The target is a bacterial ASCH domain-containing protein: MIALSIRQPWAWLILNAGKDIENRDWKTPYRGPCLIHASKSATKQDYQDAIDFINCRLDHPIIEVPPIDQFDRGGIVGMVDIVGCTDTSDSPWFVGDYGFVLRNPKPLPFTPYKGRLGFFNVPEIKP

The starting nanobody, numbered sequentially along its chain: QVQLQESGGGLVQAGGSLRLSCAASGRTFGIYNMGWFRQAPGKEREFVAAINKKEGSTNYADSVKGRFTISRDNAKNTVYLQMNSLKPEDTAVYYCAAPWMRSSSDVKIYWGQGTQVTVSS

All structures and effects here come from computational prediction, so real binding may differ.

Introduce histidine in place of Ser105 and tryptophan in place of Asp106, both in CDR3, and what you get is a steep decline in predicted binding. Ser105 only grazes the target around Arg7, and Asp106 sits near the like-charged target Asp46. The mutant cannot be placed reliably, perhaps because two rings overcrowd this spot.

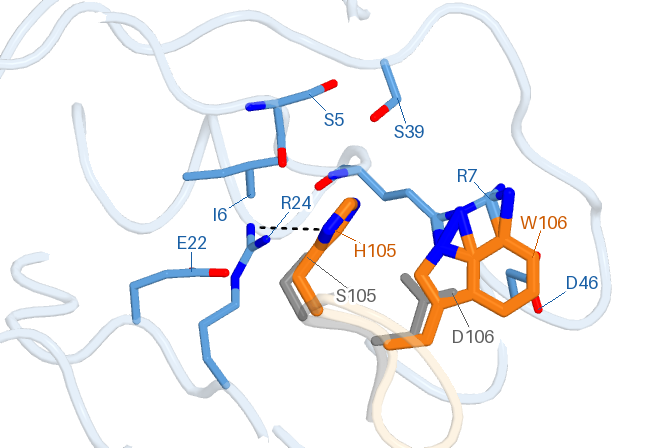
His105 and Trp106 near target Arg7 and Asp46, with old side chains gray, new ones orange and target residues blue. Each close-up shows one of several predicted models, with close polar atoms joined by dashes; the discussion ignores those that don't recur across predictions.

The computed binding call for tyrosine in place of Trp100 and tryptophan in place of Val107 is a loss. Trp100 hardly reaches target Val95, whereas Val107 rests against target Trp10 and Phe53. No dependable pose emerges, though a large indole may fit poorly where valine sits.

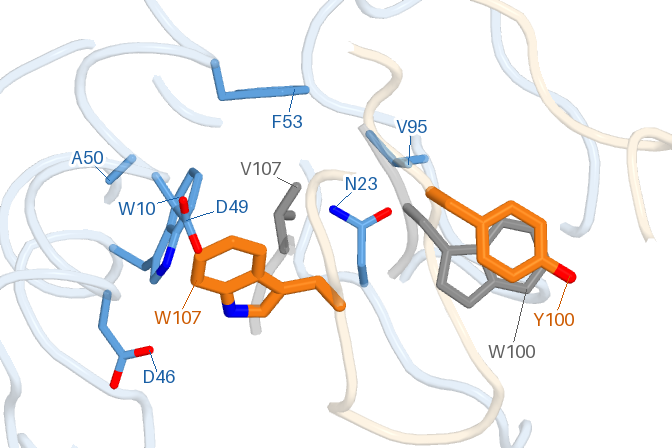
Tyr100 and Trp107 overlaid on the earlier pose, near target Trp10, Phe53 and Val95.

Within the binder, arginine in place of Lys54, lysine in place of Arg102, isoleucine in place of Ser105 and glycine in place of Asp106 decrease predicted affinity. Lys54 and Arg102 form salt bridges with target Asp90 and Asp46, respectively. Both positions stay positive, but the pose becomes uncertain and the cause is unclear.

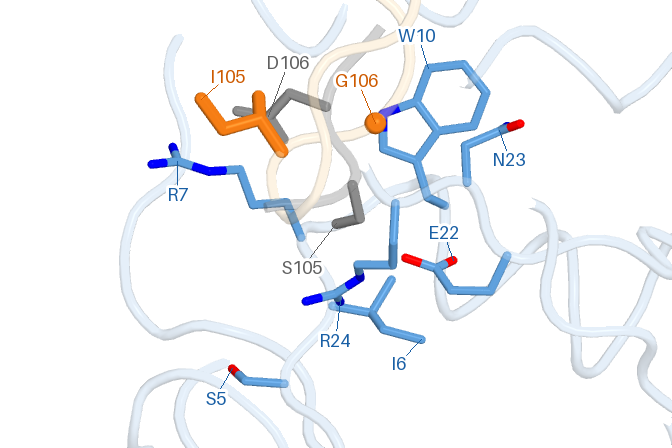
Ile105 and Gly106 overlaid on the earlier pose, near target Arg7, Trp10 and Arg24.

With arginine in place of both Thr58 and Ile109, modelled recognition of the target is poorer. Thr58 merely brushes target Leu58, but Ile109 leans on target Phe53. There is no trustworthy pose to inspect; a charge may be unwelcome against that aromatic ring.

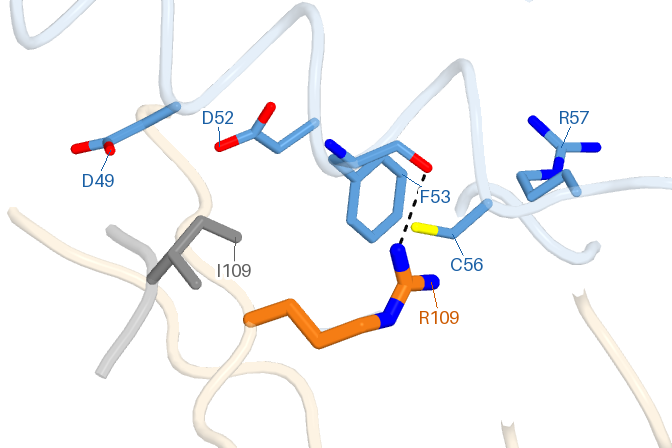
Arg109 near target Asp52, Phe53 and Cys56.

Put leucine in place of Met101, asparagine in place of Asp106, serine in place of Lys108 and phenylalanine in place of Ile109, and predicted binding improves. Phe109 extends the contact with target Phe53 to Asp52 and Cys56 on the same helix, although binder Trp111 loses its contact there. Ser108 hydrogen-bonds to target Asp49, and Leu101 lies against target Asn23, Arg24 and Gly96. Asn106 meets target Arg7 without the old charge conflict with Asp46. Any of these could help, and all carry forward in the new incumbent.

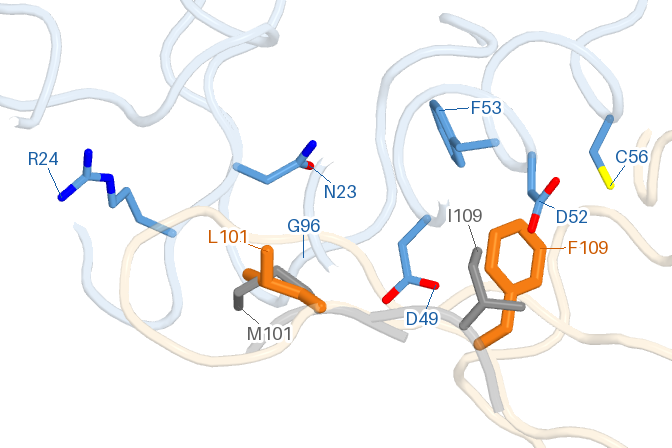
Leu101 and Phe109 with target Arg24, Gly96, Phe53 and Cys56.

For glutamate in place of both Arg102 and Asn106, the prediction is a loss. Arg102 is only loosely near target Asp46 and Asp49 in the incumbent, and Glu102 holds no lasting contact. Glu106 gains a salt bridge to target Arg7 but approaches Asp46, so repulsion may outweigh the new pairing.

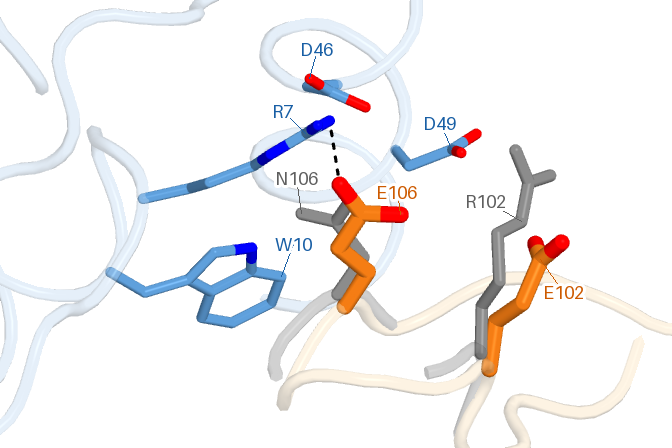
Glu102 and Glu106 near target Arg7, Asp46 and Asp49.

Isoleucine in place of both Gly35 and Ser105, glycine in place of Ser104 and leucine in place of Phe109 lower the expected affinity. Ile105 settles against target Arg7 and Arg24, but Leu109 scarcely reaches Phe53, and Ile35 finds no steady partner. The binder shifts, gaining hydrogen bonds to target Gly96 and Asp90 while its Phe37, Phe47 and Ala50 lose packing along the helix, probably a poor trade.

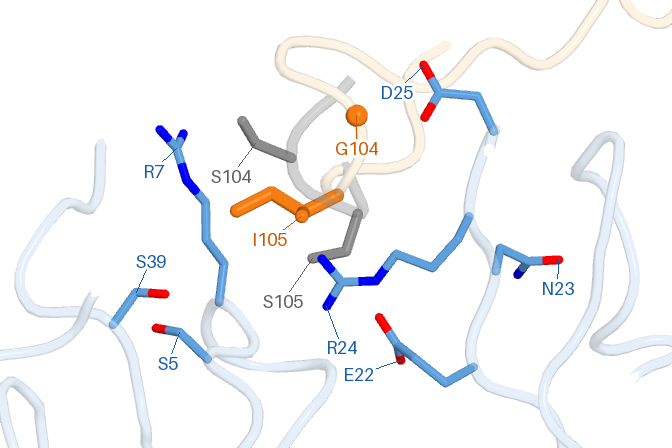
Gly104 and Ile105 near target Arg7, Asn23 and Arg24.

In the design with valine in place of Asn33 and aspartate in place of Asn52, predicted recognition is far better. Both converge on target Arg57: Val33 in CDR1, replacing a marginal contact, packs against it, while binder Asp52 in CDR2 exchanges contact with target Leu58 for a salt bridge. Combining packing with charge pairing plausibly anchors the arginine. Binder Lys54 also trades target Asp90 for a hydrogen bond to Thr88. This becomes the incumbent.

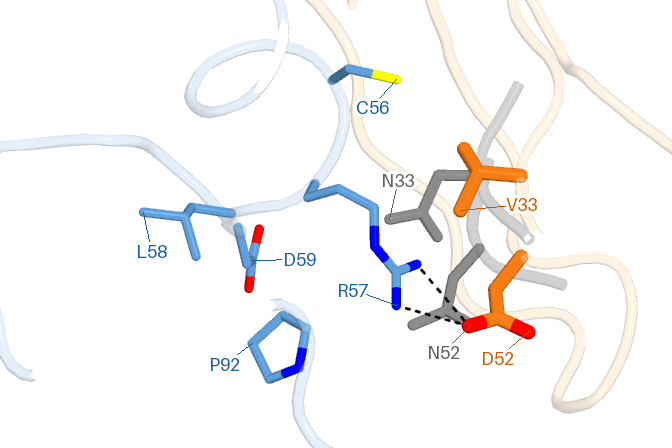
Binder Val33 and Asp52 around target Arg57 and Leu58.

Introduce asparagine in place of binder Asp52 and lysine in place of Leu101, and computed binding falls sharply. The neutral amide gives up the salt bridge to target Arg57, and Lys101 stays by target Asn23 and Arg24 but loses Asp25 and Gly96. The result supports a role for the bridge, though lysine beside an arginine could also hurt.

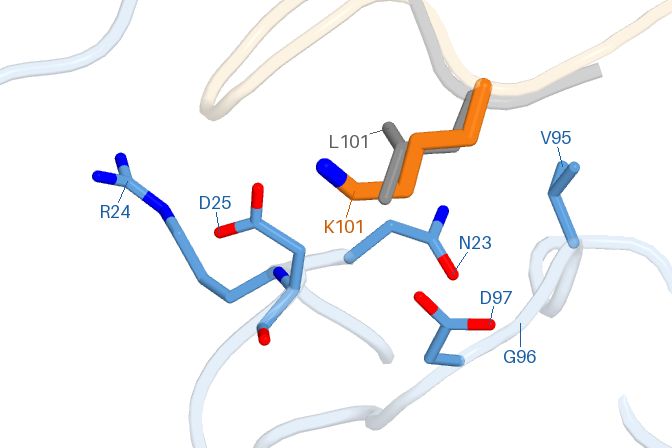
Lys101 near target Asn23, Arg24 and Gly96.

The predicted call for arginine in place of both Gly30 and Lys54 is a gain. Where glycine offered almost nothing, Arg30 forms salt bridges with target Asp25 and Asp97. Arg54 leaves target Thr88 to lie on Phe94 and hydrogen-bond to the Gly96 backbone. Binder Tyr32 swaps its packing for a hydrogen bond to target Asp97. Long, positive side chains seem to suit these acidic loops, and both join the incumbent.

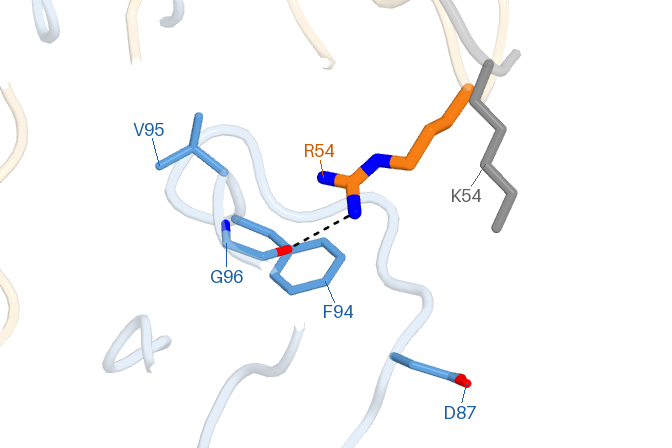
Arg54 by target Phe94 and Gly96, with the old binder overlaid on the new pose.

Within CDR2, leucine in place of Ala50 and asparagine in place of Glu55 increase modelled affinity. Leu50 reaches target Cys56 and Arg57, where alanine only skimmed Cys56. Binder Asn55 turns a like-charge encounter with target Asp90 into a hydrogen bond. Fuller packing and less repulsion apparently outweigh a lost salt bridge between binder Lys65 and target Asp59. This design takes over as incumbent.

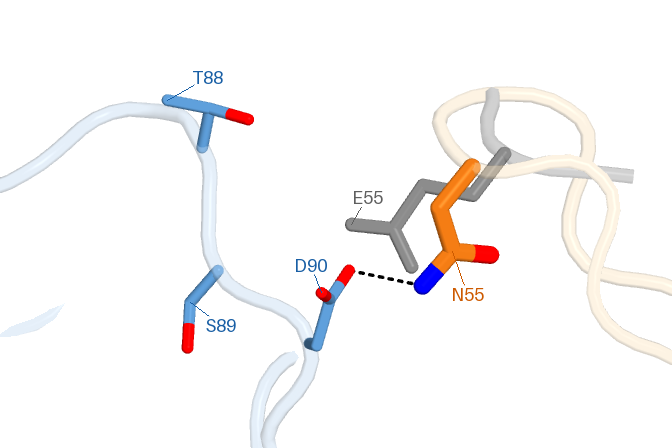
Binder Asn55 beside target Thr88, Ser89 and Asp90.

With tyrosine in place of Trp100 and glycine in place of Asn106, predicted recognition is essentially intact. Both positions make little contact before or after, so there seems little to lose. This hints that Trp107 was the trouble when Tyr100 appeared earlier. The incumbent stays.

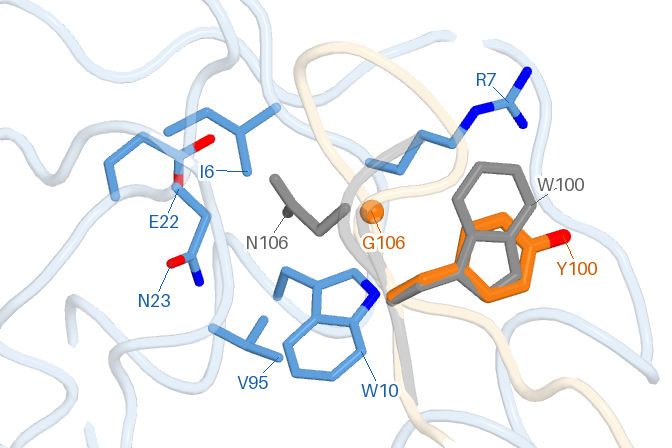
Tyr100 and Gly106 near target Val95, Arg7 and Trp10.

Try alanine in place of binder Asp52, aspartate in place of Asn59, threonine in place of Ser105 and lysine in place of Phe109, and expected binding drops steeply. No reliable pose remains. The mutations remove both the partner for target Arg57 and the ring covering Phe53, and alter the residue bonded to the target's Cys56 backbone, so blame cannot be divided.

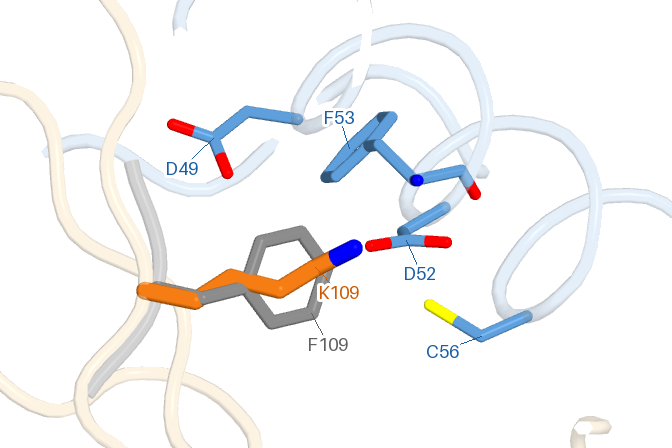
Lys109 overlaid on the earlier pose, near target Phe53 and Cys56.

The modelled call for lysine in place of binder Asn55 and histidine in place of Phe109 is a large loss. Lys55 leaves target Asp90 for a salt bridge with Asp59. His109 keeps only target Asp49, abandoning Asp52, Phe53 and Cys56, which suggests a smaller, polar ring covers this helix poorly. Binder Asn59 and Asp62 also lose their hydrogen bonds.

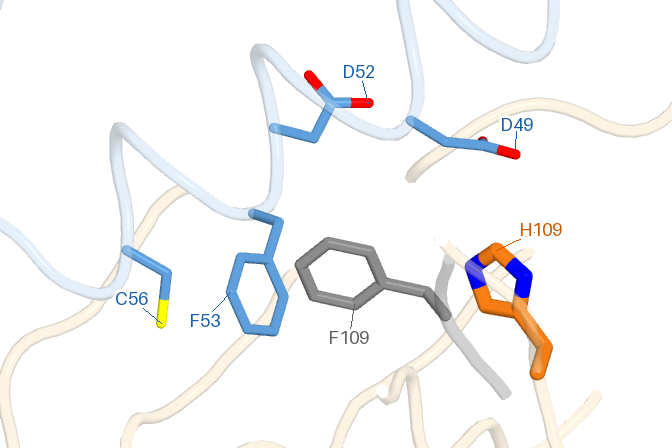
His109 near target Asp49, Phe53 and Cys56.

Serine in place of Pro99 and threonine in place of Ser105 greatly decrease predicted affinity. Thr105 gains a hydrogen bond to the target's Arg7 backbone and contact with Arg24. However, Ser99 loses proline's packing against target Phe53, and Leu101 slips off target Gly96. Proline may both supply a nonpolar surface and hold CDR3 in shape.

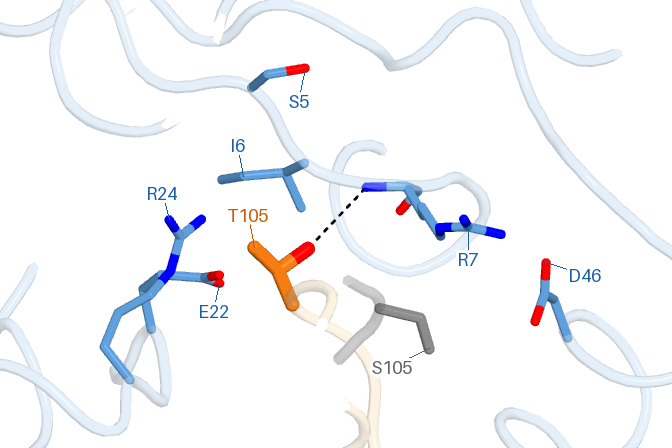
Thr105 near target Arg7 and Arg24.

In the design with glutamate in place of binder Asp52 and tyrosine in place of Arg54, computed recognition is poorer. Glu52 preserves the salt bridge to target Arg57. Tyr54 keeps neither of arginine's contacts with target Phe94 and Gly96, and binder Asn55 loses target Asp90, making tyrosine the likelier culprit.

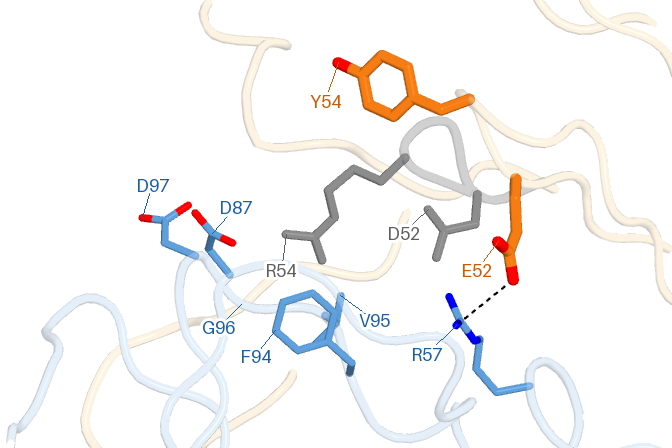
Glu52 and Tyr54 near target Arg57, Phe94 and Gly96.

Introduce arginine in place of Ser105 and tryptophan in place of Phe109, and you get a major decline in predicted binding. Trp109 keeps phenylalanine's contacts and adds a hydrogen bond to the target's Asp49 backbone. Arg105 sits close to target Arg7 and Arg24, so repulsion is a reasonable suspect. Tryptophan's bulk could contribute too, since binder Phe37 loses target Cys56 and binder Asp62 loses target His60.

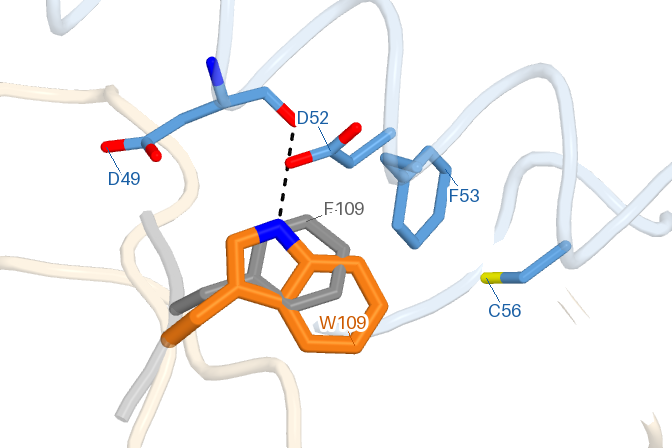
Trp109 against target Asp49, Asp52, Phe53 and Cys56.

The best design overall, predicted to bind far better than the start, is the incumbent that gained Leu50 and Asn55: QVQLQESGGGLVQAGGSLRLSCAASGRTFRIYVMGWFRQAPGKEREFVALIDKRNGSTNYADSVKGRFTISRDNAKNTVYLQMNSLKPEDTAVYYCAAPWLRSSSNVSFYWGQGTQVTVSS

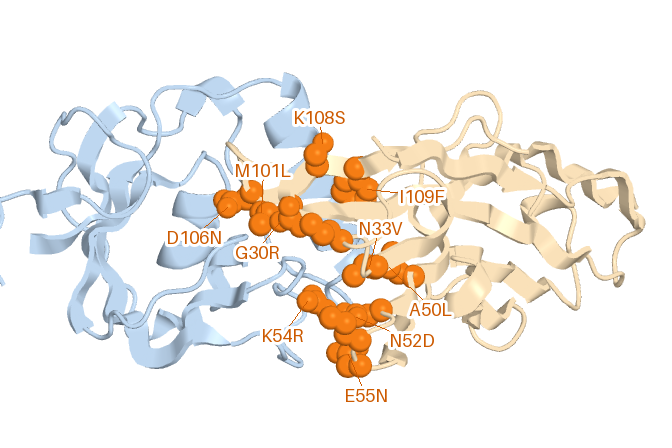
The final complex, target pale blue and binder pale orange, with side chains that differ from the start as orange spheres.

The predictions favor nonpolar cover for the target helix around Phe53 and Cys56, supplied by binder Pro99, Val107, Phe109, Leu50 and framework Phe37 and Phe47. Target Arg57 is best met by an acid at binder position 52, with Val33 and Leu50 packed alongside. The target's acidic loops suit arginines at binder positions 30 and 54 and a neutral hydrogen-bonding partner at 55. Binder Leu101 covers target Arg24 and Gly96, while binder Arg45, Arg102 and Ser108 pair with target Asp52, Asp46 and Asp49, respectively.

The models argue against placing like charges together, removing the acid at binder position 52, enlarging Ser105, or replacing Pro99 or Phe109 with something polar. Since every mutation was tried in combination, these preferences remain inferences.